Interviewer: The target is biliverdin-producing heme oxygenase from Paenibacillaceae: MGSTIMERLRQETAEQHERMEENRYARGIMAGSLDRAGYRRYLELFYGFIRPAEERIYPDAQLQAQGLDEGARRKAPLLERDLQALGLGADEIGRLPRCGELPDLSTPARKLGYLYVLEGSTLGGQIISRKLAASLGLEPDSGLRYFHAYGDDTRSRWLEMRSLIQQGSQGQEDETVAAARETFALLERWVEASA

The starting nanobody, numbered sequentially, is: QVQLQESGGGLVQAGGSLRLSCVASGRTIDNSEMVWFRQAPGKERKFVAAIHDEVTVAAESVKGRFTISRDNAKNTVHLQMNSLKPEDTAVYYCHSDDDFVRYSYWGKGTQVTVSS

The predicted pose of the binder on its target:
């Protein structure tokens, strides 16, 4: 049996995924040592990457026809609410630096590679959310909307995304894998360059 | 180590029904993602349906006709196939995958043939 797209994605992004989990912000969160200002900075970095990426991937008629609920999947609005809860005004958020080196998101198959990364991260985000709640006293309404993500629905939303990737990447699996690897690498570079 | 054994395939007329079973041995599957794939002659393997916990998804081409389910007491996954069409003719494979382990497992497949 040849590998499924999900097996390829897991195998071919494993090193990139590990590196992303080892950045100083992630380590600080897991150790309970990242303060509120550091956490706000981490969210600013995600916003600077995710906002312009979402402008390139949405809307997508092909992915919508395959069952992608774009409104439920958008994460930039969650980050905006978190940044507001942490003290930034709308003008400040609008002026935050945006990453200029984004993955190539020109096709639905490559968008699915991006979504593999961002939607796959929501499982690890549950652990991060609990750590931040404990160390900083935060709740979803006070700065944890992004990492809380789908809450109790996170596993079901991930299963839905896996099925969409399985169906939507058919015949274009190399592009999906390439985009996932690019997404990890560029996000990690963005976070490290700003540290 | 997991071993997967499919059964329930066969020849059926268009409009008919079949129920596939996939029995797992070696460990419980109640926390695993279980997937049915199919492969028609000369074509690429395609996703059919998946189940994890109580959440199920199905490919658009079979939605409303095929239902995946799990019987944890028997360590078994089922695929109920109704309103079968000739284009459903394929070998059907059971697959076990877990996001947090490095291993995945395949059954040997069961043939479904839908005659017009």
């Amino acid at each position: 049996m040849g590998s499924t797209i999900m097996e390829r994605l897991r195998q071919e992004t494993a090193e990139q995924h590990e590196r992303m989990e080892e950045n100083r912000y992630a380590r600080g969160i897991m150790a309970g040592s990242l303060d509120r200002a550091g956490y706000r900075r981490y969210l600013e970095l995600f916003y600077g990457f995710i906002r312009p990426a979402e402008e390139r991937i949405y809307p997508d008629a092909q992915l919508q026809a395959q069952g992608l609920d774009e409104g439920a999947r958008r994460k930039a609005p969650l980050l905006e609410r978190d940044l507001q809860a942490l003290g930034l005004g709308a003008d400040e958020i609008g002026r935050l630096p945006r990453c200029g080196e984004l993955p190539d998101l020109s096709t639905p198959a490559r968008k699915l590679g991006y979504l593999y990364v961002l939607e796959g991260s929501t499982l690890g985000g549950q652990i991060i959310s609990r750590k931040l709640a404990a160390s900083l006293g935060l709740e979803p309404d006070s700065g944890l909307r992004y990492f809380h993500a789908y809450g109790d629905d996170t596993r079901s939303r991930w299963l839905e995304m896996r099925s969409l990737i399985q169906q939507g990447s058919q015949g274009q699996e190399d592009e999906t894998v390439a985009a996932a690897r690019e997404t990890f690498a560029l996000l990690e570079r963005w976070v490290e360059a700003s540290a | 180590q997991v071993q997967l054994q499919e059964s329930g395939g066969g020849l059926v007329q268009a409009g008919g029904s079949l129920r596939l079973s996939c029995v797992a041995s070696g460990r419980t599957i109640d926390n695993s993602e279980m997937v049915w794939f199919r492969q028609a002659p000369g074509k690429e393997r395609k996703f059919v349906a998946a189940i994890h916990d109580e959440v199920t998804v199905a490919a658009e081409s079979v939605k409303g006709r095929f239902t995946i389910s799990r019987d944890n007491a028997k360590n078994t996954v089922h695929l109920q196939m109704n309103s079968l069409k000739p284009e459903d003719t394929a070998v059907y494979y059971c697959h076990s995958d877990d996001d947090f382990v490095r291993y995945s497992y395949w059954g040997k497949g069961t043939q479904v043939t839908v005659s017009s």

Designer: Every structure and binding effect here is computed, not measured.

Interviewer: Does the first step, I51W with V57T, improve binding, or is it a liability?

Designer: It's a predicted liability. In the binder's CDR2, I51 has no steady contact, while V57 rests against the target's L159, E160 and S163. The variant's placement is uncertain, and neither swap can be singled out.

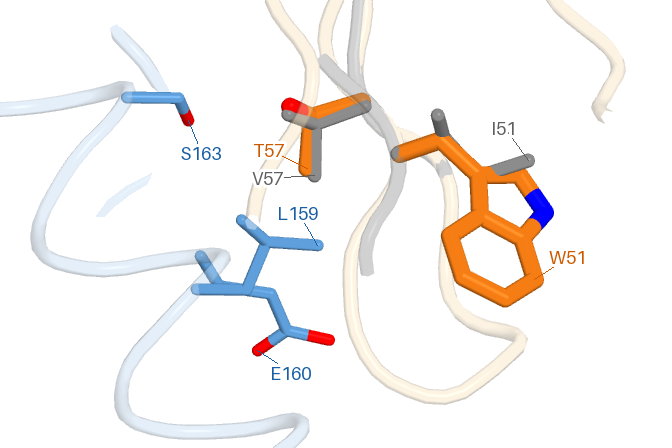
I51W and V57T laid onto the earlier pose near target L159, E160 and S163, with old side chains gray, new ones orange and target residues blue. Only one of the repeated predictions is pictured each time, with dashes for its possible hydrogen bonds; the description keeps to bonds found in a majority of the models.

Interviewer: Tell me plainly whether D99V helps or harms binding.

Designer: Harms, in the prediction. D99, in CDR3, hydrogen-bonds to the target's W158 and forms a salt bridge with its R162. Valine's side chain can do neither, and no reliable pose emerges.

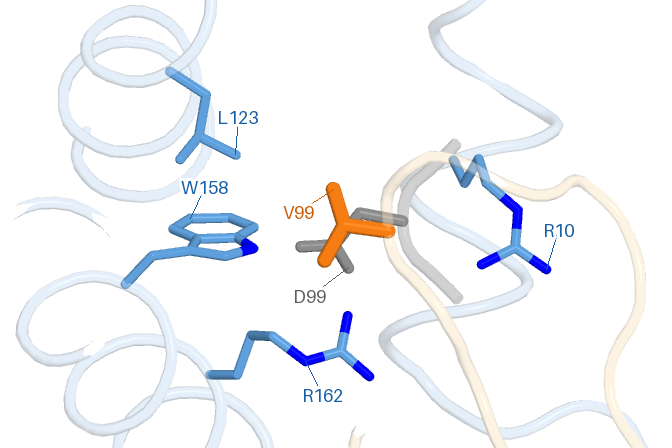
D99V near target R10, L123, W158 and R162.

Interviewer: Any binding penalty from D99S?

Designer: Yes, a predicted penalty, again with uncertain placement. Serine can hydrogen-bond but is short and uncharged, so polarity alone seems insufficient beside the target's R162.

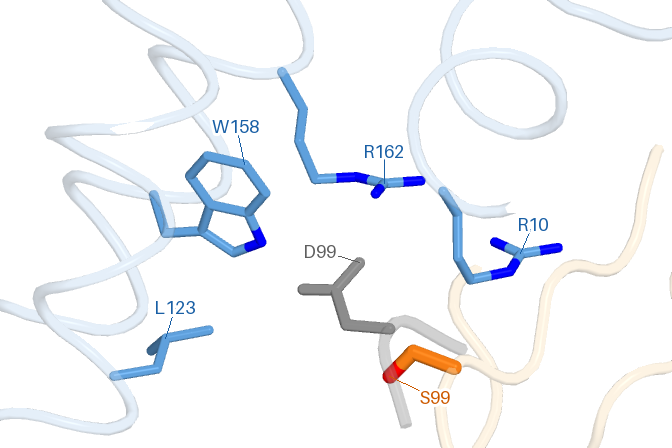
D99S near target R10, L123, W158 and R162.

Interviewer: Is D98S an improvement or a liability?

Designer: A modelled liability. This CDR3 aspartate only grazes the target's R10, so contacts don't explain why the pose becomes doubtful.

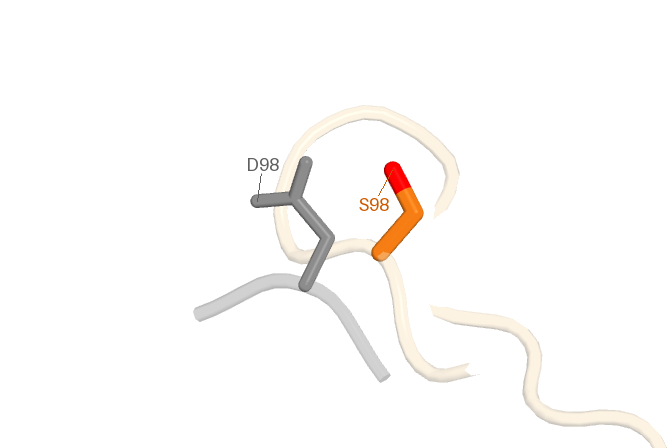
D98S, with no target residue close enough to draw.

Interviewer: Do A59F and H95Q together help or harm?

Designer: They're predicted to harm. A59 in CDR2 brushes the target's Q167, and H95 in CDR3 hydrogen-bonds to its E7. Added bulk or a disturbed bond could be responsible, but there's no trustworthy pose to consult.

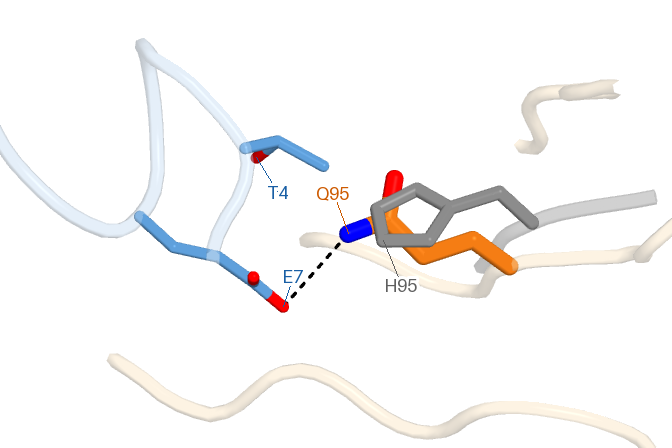
H95Q near target T4 and E7.

Interviewer: Any penalty from D97E?

Designer: Yes, a computed one, and the placement is unclear. D97 in CDR3 forms salt bridges with the target's R10 and R162. Glutamate keeps the charge but reaches farther, suggesting that length matters here.

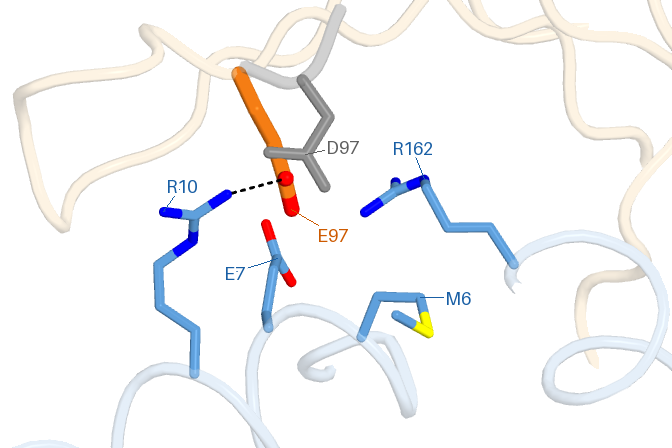
D97E near target M6, E7, R10 and R162.

Interviewer: Does D97E paired with S104I improve binding, or is it a liability?

Designer: It's an expected liability, with no settled pose. Isoleucine removes the CDR3 hydroxyl that bonds to the target's E7, but D97E already loses ground alone, so S104I's share is unknown.

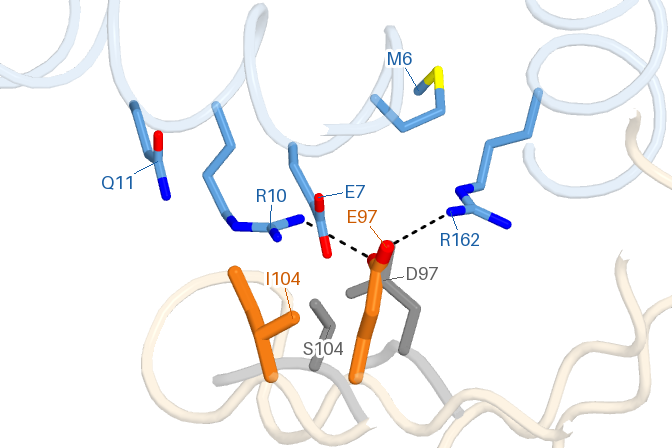
D97E and S104I near target E7, R10, Q11 and R162.

Interviewer: Plainly, does I29T with D99P help or harm?

Designer: Harms, as modelled, leaving the pose in doubt. I29 in CDR1 has no lasting target contact. Proline removes the acid facing the target's R162 and constrains the backbone, though either swap could contribute.

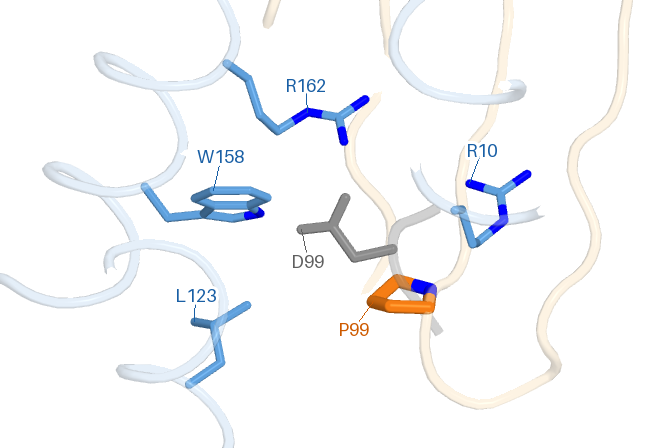
D99P near target R10, L123, W158 and R162.

Interviewer: Any penalty from D99K?

Designer: Yes, a predicted penalty, without a dependable pose. Lysine puts positive charge where aspartate paired with the target's R162, so repulsion is plausible. The starting design remains the running best.

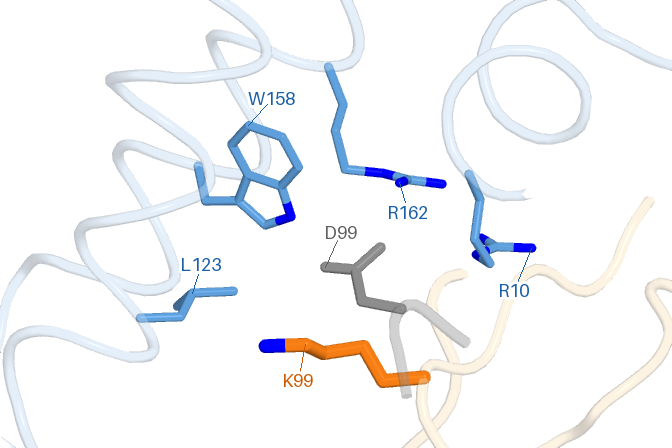
D99K laid onto the earlier pose near target R10, L123, W158 and R162.

Interviewer: Does E33L improve binding, or is it a liability?

Designer: Neither; it's predicted to be about neutral and isn't kept. This CDR1 position still touches the target's R162 but gives up its salt bridge and its contact with L159. The binder's F37 also loses the target's Q166. Apparently this salt bridge is dispensable.

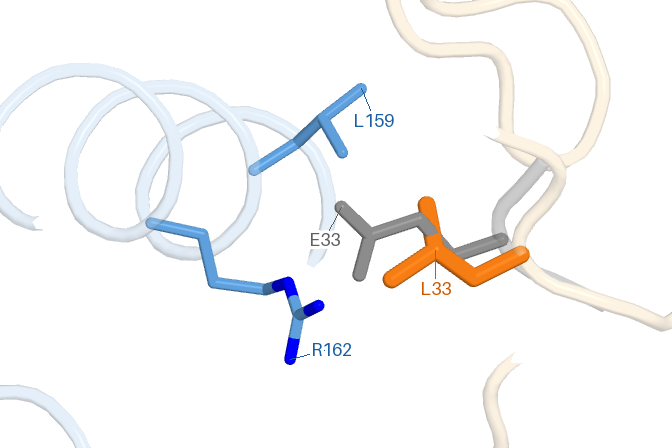
E33L near target L159 and R162.

Interviewer: Tell me whether E33I with A58Y helps or harms.

Designer: Helps, in the prediction, and both enter the running best. I33 lies against the target's R162 without a salt bridge. In CDR2, Y58 skims the target's S163 as well as the Q167 that alanine grazed, while the binder's E60 loses its backbone bond to Q167. These contacts don't explain the gain, and neither swap is isolated.

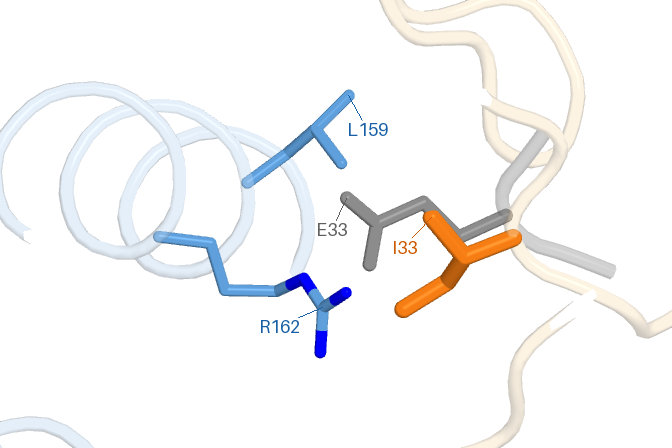
E33I near target L159 and R162.

Interviewer: Any binding penalty from H52W?

Designer: None; it's a predicted bonus and is carried forward. Histidine at this CDR2 position touches only the target's L159, whereas tryptophan also reaches L123, R155 and W158. The larger ring probably covers this mostly hydrophobic patch better.

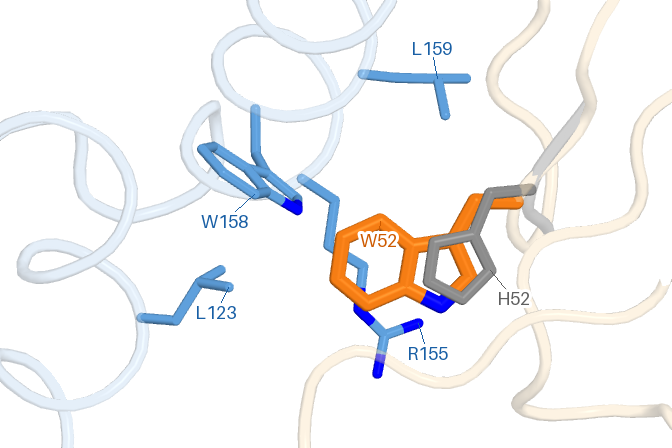
H52W near target L123, R155, W158 and L159.

Interviewer: Is D99E an improvement or a liability?

Designer: Neither; it's computed as roughly neutral, so aspartate stays. In the running best, D99 also forms a salt bridge with the target's R10. Glutamate drops that but keeps the bonds to W158 and R162, which may be why it's tolerated.

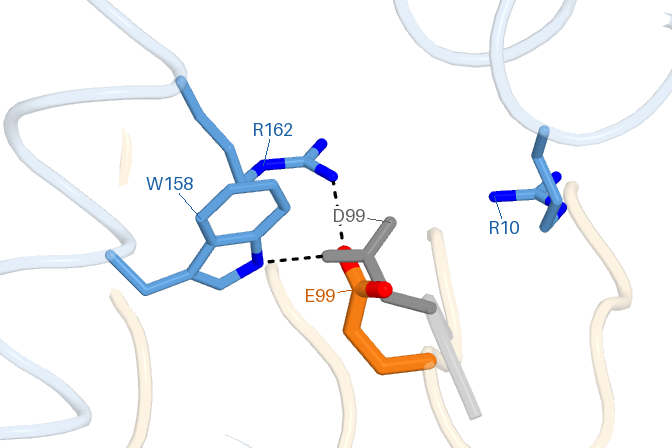
D99E near target R10, W158 and R162.

Interviewer: Does S104I alone help or harm?

Designer: It harms predicted binding greatly and is discarded. Isoleucine still touches the target's E7 but cannot replace serine's hydrogen bond. Leaving that acid against a greasy side chain is probably costly.

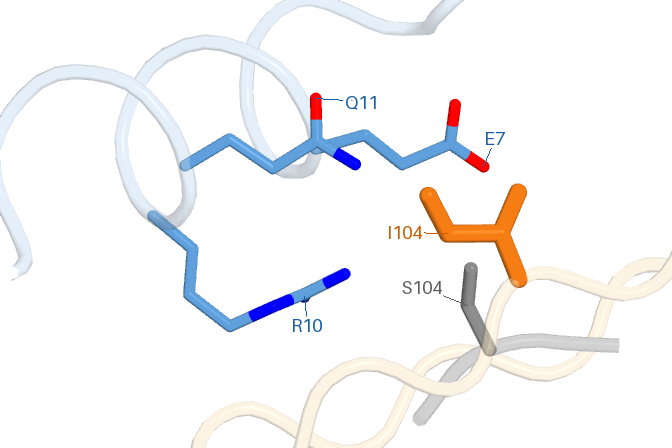
S104I near target E7, R10 and Q11.

Interviewer: Any penalty from V55T with D99E?

Designer: None; it's a modelled bonus, and both are kept. T55 in CDR2 retains valine's contacts with the target's S156 and L159. E99 loses R10, keeps its bonds to W158 and R162, and now nestles against L123 and W158.

Elsewhere, the binder's E60 regains its bond to Q167, W106 trades the target's M1 for E7, S104 sits less snugly against E7, and R102 approaches the target's R10. Since D99E alone is neutral, the gain may come from threonine or from the combination.

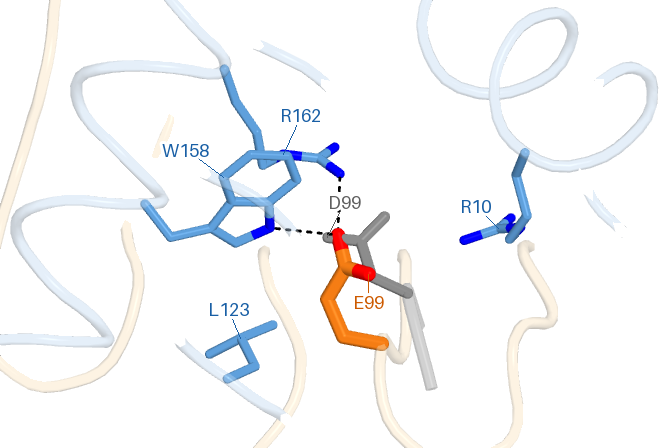
D99E near target R10, L123, W158 and R162.

Interviewer: Does Y103K improve binding, or is it a liability?

Designer: It improves predicted binding and joins the running best. Tyrosine and lysine at this CDR3 position both only graze the target's R10. The binder's W106 recovers M1 and E60 loses its bond to Q167, so the contacts offer no clear explanation.

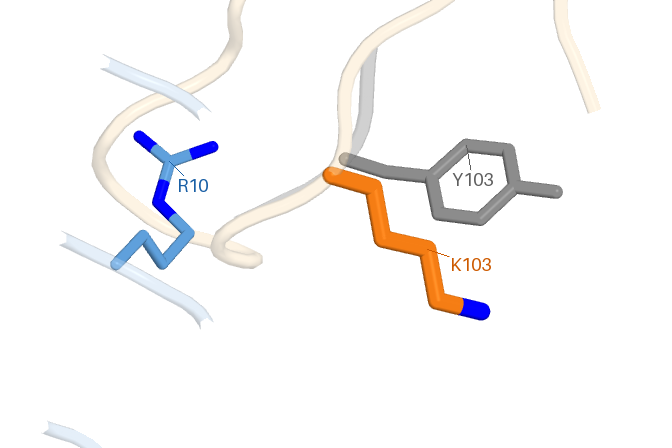
Y103K near target R10.

Interviewer: Tell me plainly whether R102I helps or harms.

Designer: Harms, by a large predicted margin. R102 in CDR3 lies against the target's R10 despite their like charges. Isoleucine removes that pairing, bonds to R10 through its backbone and touches Q11. The binder's R45 gains hydrogen bonds and S104 sits closer against the target's E7, but H95 and W106 lose their packing there. That rearrangement may outweigh any relief from repulsion.

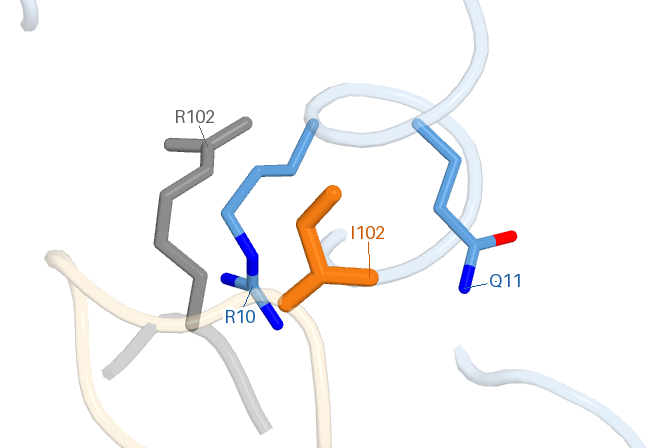
R102I near target R10 and Q11, with the old binder laid onto the new pose.

Interviewer: Which design is best overall?

Designer: The one carrying E33I, H52W, V55T, A58Y, D99E and Y103K. Its predicted binding is far better than the start's, and its interface is confidently modelled: QVQLQESGGGLVQAGGSLRLSCVASGRTIDNSIMVWFRQAPGKERKFVAAIWDETTVYAESVKGRFTISRDNAKNTVHLQMNSLKPEDTAVYYCHSDDEFVRKSYWGKGTQVTVSS

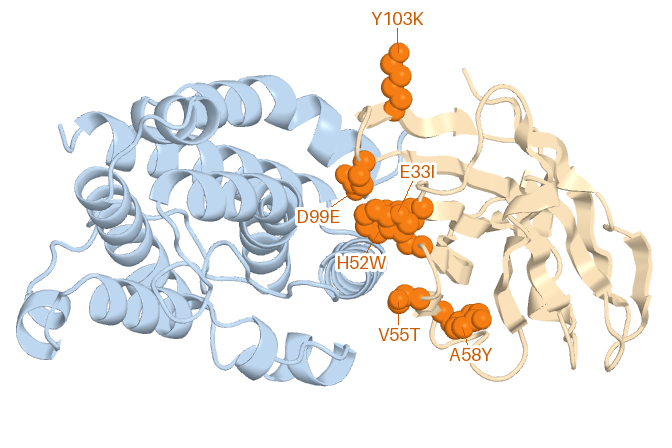
The final complex, with the target pale blue, the binder pale orange and side chains that differ from the start as orange spheres.

Interviewer: What does this target want from a binder?

Designer: The predictions favor acids facing the target's R10 and R162: aspartate at binder position 97, and aspartate or glutamate at 99, which also bonds to W158. They favor tryptophan at 52 over the target's L123, R155, W158 and L159, with the binder's I33, T55 and V57 around L159. Near the target's E7 and R10, they favor a hydrogen-bonding serine at 104 and arginine at 102.

The binder's D53 pairs with the target's R155, and framework residues F37, F47, Y93 and W106 supply further packing, though none is tested by a swap.

The predictions argue against removing the acid at 98 or 99, lengthening it at 97, or placing isoleucine at 102 or 104.